Client: How does a small protein hold on to a site where charged side chains crowd around hydrophobic patches? The target is maize cytosolic chorismate mutase 2.

Its sequence is MDAAGGDQLSLAAVRDALVRLEDSVVFALIERARHPRNAPAYAPAATAGEHSLVEFFVREAEALNAKAGHYQKPEDVPFFPQDLPSPLFPTKPSPKVLHPFASLVTVNDAIWKMYFDELLPLFTVDGDDGSYAQTVALDLACLQVLSQRIHIGKYVAEVKFKDAPQEYSRLIKEKDSNSLMDMLTFKAVEEKVKKRVEKKARTFGQNVTLDDNATAGDSECKVDPKVLSKLYDQWVMPLTKDVEVEYLLRRLD

The starting minibinder is MSFLSSATKSIIFQILKAIYNEVLDEILKKNDDADEADDLDDEVEEEHFKLFRIFKILKDLFV

Predicted structure:
């Protein structure tokens, strides 16, 4: 995420990033849903060192991206950070708009587990079409956009801290995670977001004609729009707030 | 029906995404009254949804 005016971070810039990633989440899930579950892509394989095809693919893709200079921004968190190779060329330093310990904050283990154990069964049909290479590429796209969306919480937390530094500092010194979570929770906004993502999923997942007549309800969508509202309600927004709390707890160190 | 190659469709999709993002930038500048990162003014949200729908139509026609 780019900061306006060098070292400045604004609520508007954070909101822009969140809105764009919201669209990308909807698109990524609908593209993945074009394939059935393709469970063999997730079973351990001796030819991949007992990794599944998806795990092998993500590890190799991340190593390639790291060599190209990726993973320099706080929201670009690799799923497999151990032993990533160094960039082949020098990278430009990221603007220092976040506390240096932002790099320690990650919920990617939870995102990985949630995606394969909870989310994937909700929006893919049982079956096997043999298109494993395409499937794991689409899985990686989903994982990356979910990780980026959730880790924008680092920037949300910094903007909120700067807006009320004495209130947040008191709770941080007390290590009062529950009160921090309460300060970061806005139920009315969360309800608006759930309805918004549901509407986007309905529109993007349908065959849309030029006359734009309303189509029949959720049963004609390629992905049940309620899966998107459930994704945001149960995982995206709570994990984003977990990132915010973990960032804030380290903010004064 | 499309007569376009996979490479041409990929280029068209990249162009559509770039236009989408440019128009979205202008829409989001209008968001004056929201106090929370995930919140949008009702008018901005409606403009964004209209853009989202147009993007879907263009994607289906050309990609």
């Amino acid at each position: 995420m780019d900061a306006a005016g060098g070292d400045q971070l604004s609520l508007a810039a954070v909101r822009d990033a969140l809105v764009r990633l919201e669209d990308s989440v909807v698109f990524a899930l609908i593209e993945r849903a074009r394939h059935p579950r393709n469970a063999p892509a997730y079973a351990p394989a001796a030819t991949a060192g007992e990794h599944s095809l998806v795990e092998f693919f993500v590890r190799e893709a991340e190593a390639l991206n790291a060599k190209a200079g990726h993973y320099q921004k706080p929201e670009d968190v690799p799923f497999f950070p151990q032993d990533l190779p160094s960039p082949l060329f020098p990278t430009k330093p990221s603007p220092k708009v976040l506390h240096p310990f932002a790099s320690l904050v990650t919920v990617n283990d939870a995102i990985w587990k949630m995606y394969f154990d909870e989310l994937l069964p909700l929006f893919t049909v049982d079956g096997d079409d043999g298109s494993y290479a395409q499937t794991v590429a689409l899985d990686l796209a989903c994982l990356q956009v979910l990780s980026q969306r959730i880790h924008i919480g680092k920037y949300v937390a910094e903007v909120k801290f700067k807006d009320a530094p004495q209130e947040y500092s008191r709770l941080i010194k007390e290590k009062d995670s529950n009160s921090l979570m309460d300060m970061l929770t806005f139920k009315a906004v969360e309800e608006k977001v759930k309805k918004r993502v549901e509407k986007k999923a309905r529109t993007f997942g349908q065959n849309v004609t030029l006359d734009d007549n309303a189509t029949a309800g959720d049963s004609e969508c390629k992905v049940d729009p309620k899966v998107l509202s459930k994704l945001y309600d149960q995982w995206v927004m709570p994990l984003t707030k977990d990132v915010e709390v973990e960032y804030l707890l380290r903010r004064l160190d | 029906m499309s007569f376009l190659s996979s490479a041409t469709k990929s280029i068209i999709f990249q162009i559509l995404k770039a236009i989408y993002n440019e128009v979205l930038d202008e829409i989001l500048k209008k968001n004056d009254d929201a106090d929370e990162a995930d919140d949008l003014d009702d008018e901005v949200e409606e403009e964004h949804f209209k853009l989202f729908r147009i993007f879907k139509i263009l994607k289906d026609l050309f990609v």

Consultant: It must cover the greasy surfaces while giving nearby charges suitable partners. This binder presents two helices joined by an acidic loop. All the structures and binding effects here come from computation rather than measurement.

Client: What does the first mutation, E36D in the binder's loop, do?

Consultant: Predicted binding is reduced, and the binder cannot be placed reliably. E36 forms a salt bridge with target K160 and lies against F186 and V189. Aspartate keeps the charge but is a carbon shorter, so reach may matter.

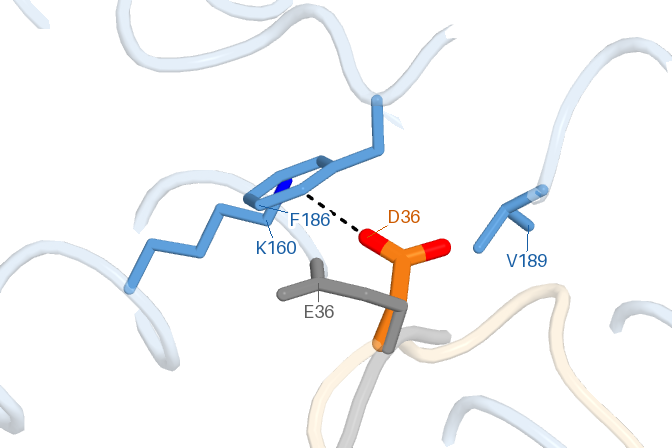
E36D is shown near target K160, F186 and V189, with the old side chain gray, the new one orange and target residues blue. The close-ups each come from a single predicted structure, whose polar contacts are dashed; some don't hold up in repeat predictions, and the text doesn't count them.

Client: What about F3N with N21F?

Consultant: Computed binding goes up, and this becomes the running best. Binder position 3 has no lasting target contact either way. In the first helix, N21 hydrogen-bonds to target R20, whereas F21 spreads across R20, D23 and F27. That added cover is the likelier cause, though the mutations are not separated.

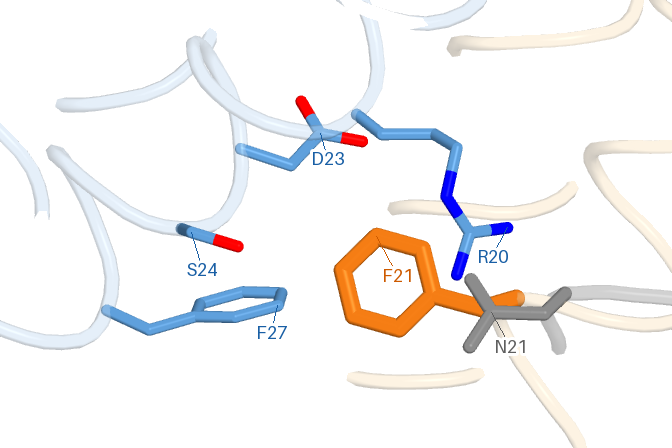
N21F is shown with target R20, D23, S24 and F27.

Client: Next, L24P, L28E and E36A together?

Consultant: The design ranks far lower, with no dependable placement. Originally, binder L24 rests on target R20, and L28 on D16 and V19. Proline could break the first helix, glutamate could repel target D16, and alanine cannot bridge to target K160. Any of these might be responsible.

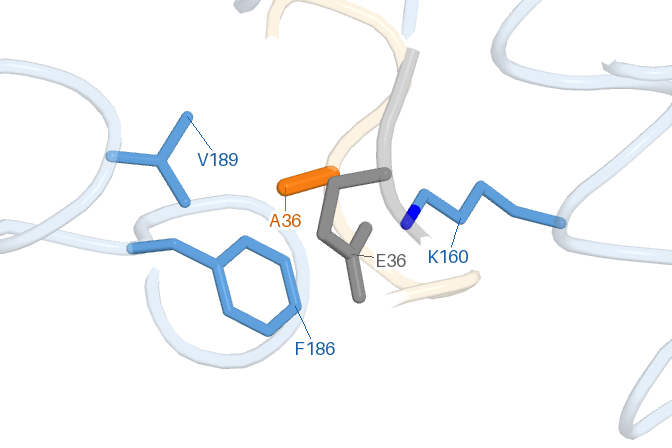
E36A is shown with target K160, F186 and V189.

Client: And F21M with D60Q?

Consultant: Predicted binding is reduced. M21 keeps target R20 but gives up D23 and F27. Q60, in the second helix, finds target N207 and V208, where aspartate has no steady partner. I infer that this fails to replace the ring's broad contact.

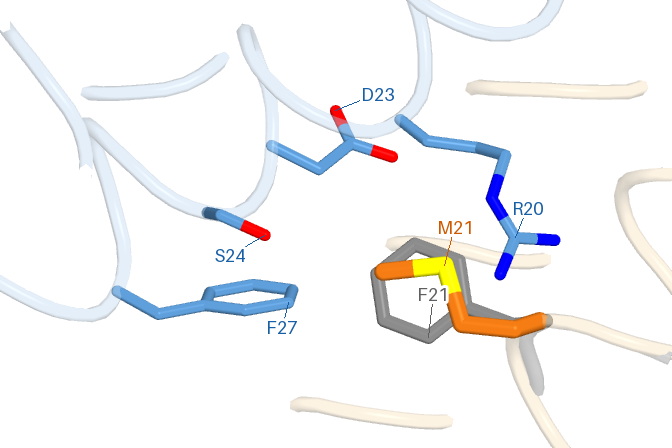
F21M is shown with target R20, D23, S24 and F27.

Client: What happens with H48N in the second helix?

Consultant: It ranks higher and joins F3N and N21F in the running best. Histidine hydrogen-bonds to target D23, while asparagine bonds to both D23 and K200. An amide can donate and accept at once, which plausibly suits a spot between opposite charges. Binder D42 and E45 also regain salt bridges to target K192 and R196.

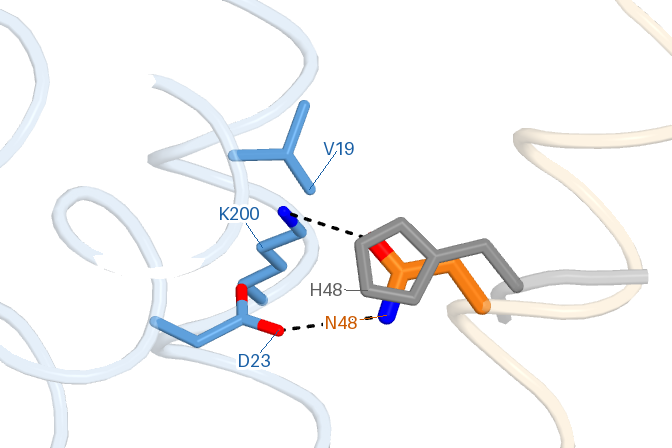
H48N is shown with target V19, D23 and K200.

Client: How does the step with F21Q and K56V fare?

Consultant: Computed binding goes down sharply. Q21 hydrogen-bonds to target R20 but leaves D23 and F27. V56, in the second helix, touches target T203 and F204 but lacks lysine's hydrogen bond to the Q206 backbone. The blame cannot be divided, although losing the ring again accompanies a drop.

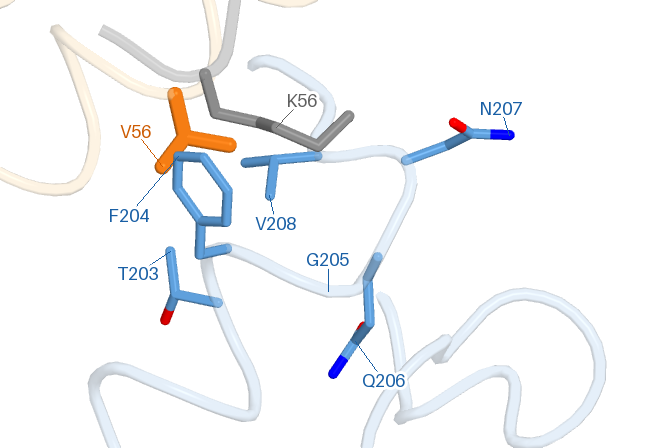
K56V is shown with target T203, F204, Q206 and V208.

Client: Suppose we pair D38V with K56S?

Consultant: That ranks lower. In the loop, D38 makes a salt bridge with target R149, contacts V193 and forms a backbone hydrogen bond with R196. Valine merely grazes target L18. S56 stays against target F204, bonding to its backbone instead of Q206's. The lost charge pair is a reasonable suspect.

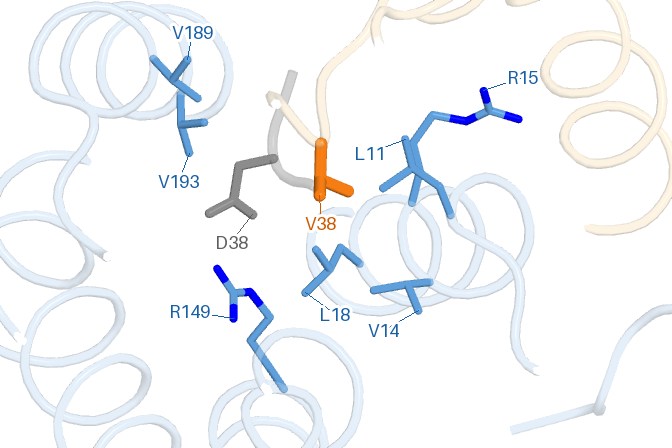
D38V is shown with target R15, L18, R149 and V193.

Client: What about D35K and E46P?

Consultant: Predicted binding is greatly reduced, and the binder shifts. Loop position 35 only brushes target L11 and R15, before and after. E46 loses a faint contact with target K199, and binder E36 parts from target K160. Proline may distort the second helix, or lysine may disturb a loop facing basic residues.

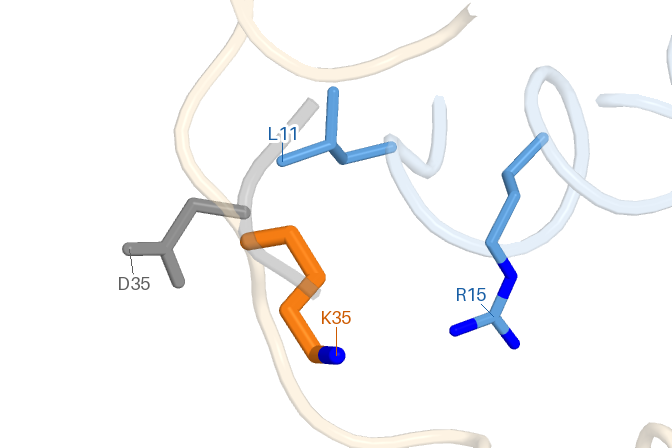
D35K is shown near target L11 and R15, with the old binder overlaid on the new pose.

Client: And D39E alone?

Consultant: Predicted binding is essentially unchanged, so the running best stays. Both acids lie against target V189, but glutamate lacks the salt bridge to K192, and binder L40 loses its backbone bond to that lysine. Those links appear dispensable.

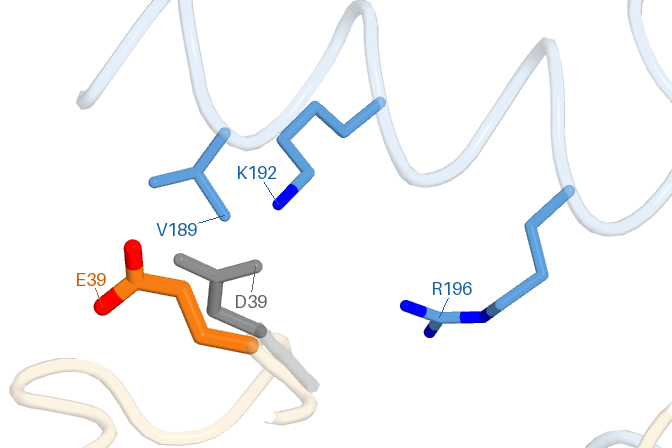
D39E is shown with target V189, K192 and R196.

Client: What if D39K, F49L and F52E come together?

Consultant: Computed binding falls a long way, and the binder's position becomes uncertain. In the second helix, F52 ordinarily covers target D23, V26, F27, K200 and F204, so glutamate would bring a charge into a largely hydrophobic patch. K39 could also repel target K192, and L49 offers target K199 less surface. These remain competing explanations.

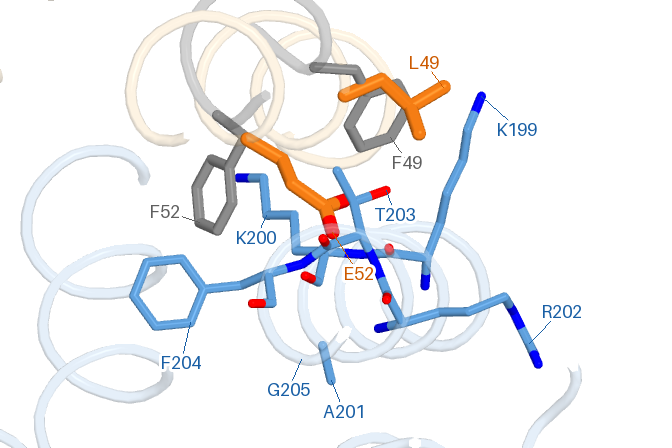
F52E and F49L are shown near target K199, K200, T203 and F204, with the variant overlaid on the earlier pose.

Client: How about F49D by itself?

Consultant: It ranks much lower. Aspartate forms a salt bridge with target K199, where phenylalanine lies against that side chain. But the binder moves, separating its L28 from target V19 and its E36 from target K160. The ring probably steadies the arrangement in a way the charge pair cannot.

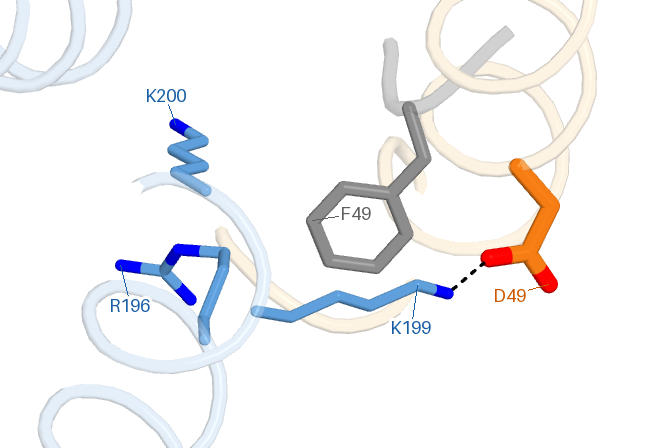
F49D is shown with target R196, K199 and K200.

Client: What does L28P do?

Consultant: Predicted binding is heavily reduced. Leucine's contacts with target D16 and V19 disappear, and binder L24 comes off target R20. Proline lacks the backbone hydrogen a helix needs, so the damage probably involves both helix shape and lost packing.

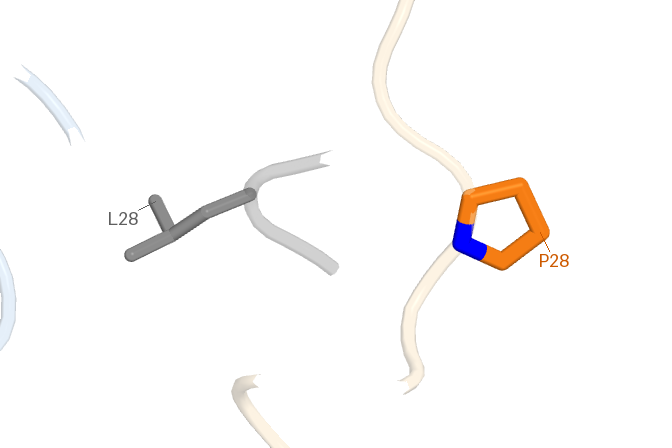
L28P is shown with the old binder overlaid on the new pose and no target residue near enough to draw.

Client: And L40K in the loop?

Consultant: Computed binding goes down. Leucine sits against target V19 and R196. Lysine keeps V19 and gains a salt bridge with target D16, but leaves R196 and brings its charge close to R15. Repulsion and altered packing may outweigh the new bridge.

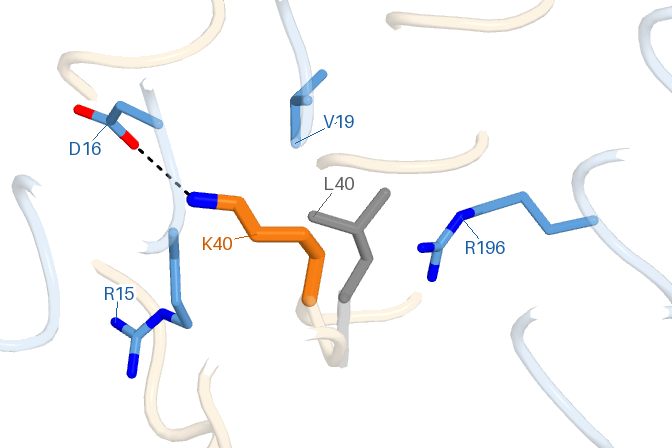
L40K is shown with target R15, D16, V19 and R196.

Client: What comes of L24R, N31Q and D38Y?

Consultant: The combination ranks lower. R24 pairs with target D23, but loses V19 and approaches the like-charged R20. In the loop, Q31 touches target R15 without asparagine's backbone hydrogen bond. Y38 just skims target V156 and, like valine, forfeits the R149 salt bridge. No single cause is isolated.

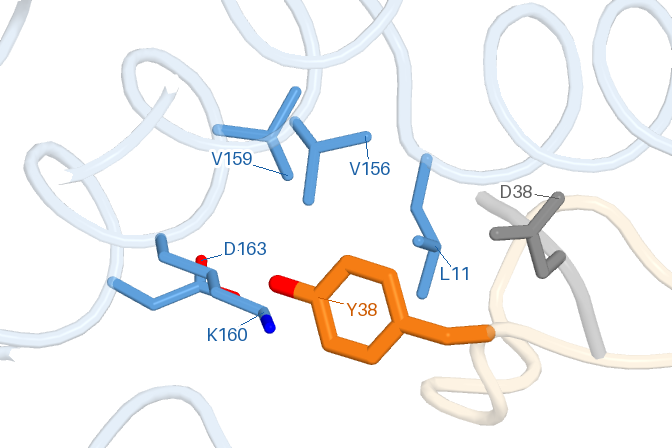
D38Y is shown near target V156, V159 and K160, with the old binder overlaid on the new pose.

Client: Now A34S, E36D and R53K?

Consultant: Predicted binding is reduced. In the loop, S34 loses alanine's backbone bond to target R15. D36 still touches target F186 and V189 but misses K160, consistent with the shorter acid lacking reach. In the second helix, K53 meets target T203 just as arginine does, so the loop mutations look more suspect.

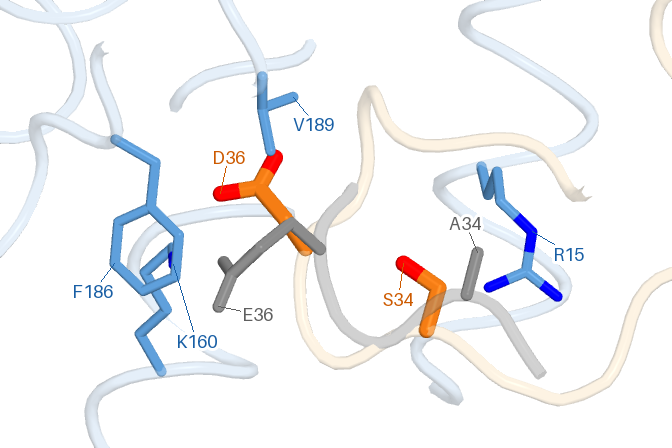
E36D and A34S are shown with target R15, K160, F186 and V189.

Client: And D39E, F52L and R53K?

Consultant: Predicted binding is improved, making this the running best. L52 keeps target F27, K200 and F204, releases D23 and V26, and adds T203. K53 stays on target T203, and E39 again keeps V189 without the K192 bridge. Since D39E alone is neutral, a better leucine fit is plausible, but R53K or the combination could contribute.

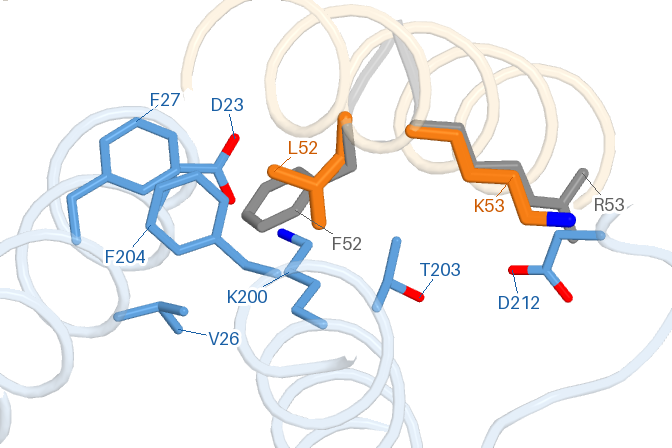
F52L and R53K are shown with target F27, K200, T203 and F204.

Client: Which design is best overall?

Consultant: That one, which ranks far higher than the start and has a confidently predicted interface. It carries F3N, N21F, D39E, H48N, F52L and R53K.

Its sequence is MSNLSSATKSIIFQILKAIYFEVLDEILKKNDDADEADELDDEVEEENFKLLKIFKILKDLFV

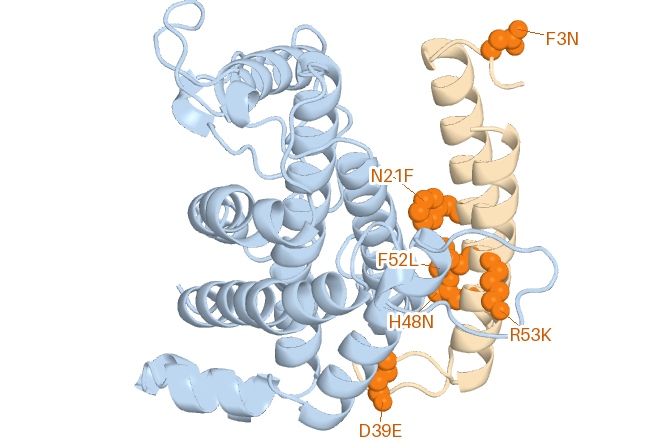
The final complex shows the target in pale blue, the binder in pale orange and side chains differing from the start as orange spheres.

Client: So what does this target want?

Consultant: The predictions favor hydrophobic cover from both binder helices. On the first, that means an aromatic ring at 21 reaching target F27, and leucines at 24 and 28 over target V19. On the second, it means phenylalanine at 49 against target K199 and a nonpolar side chain at 52, here leucine, against target F27 and F204. Lysine at 56 also lies on target F204, though its replacements never appear alone.

Polar groups are favored where they fit precisely: an amide at binder 48 between target D23 and K200, glutamate at 36 reaching target K160 and, less certainly, aspartate at 38 facing target R149. The loop also does better with leucine than lysine at 40, while either acid serves at 39.

The predictions argue against proline in the helices, a shortened acid at 36, and charges in place of hydrophobic contacts. At binder positions 40 and 49, even a new salt bridge comes with lower computed binding.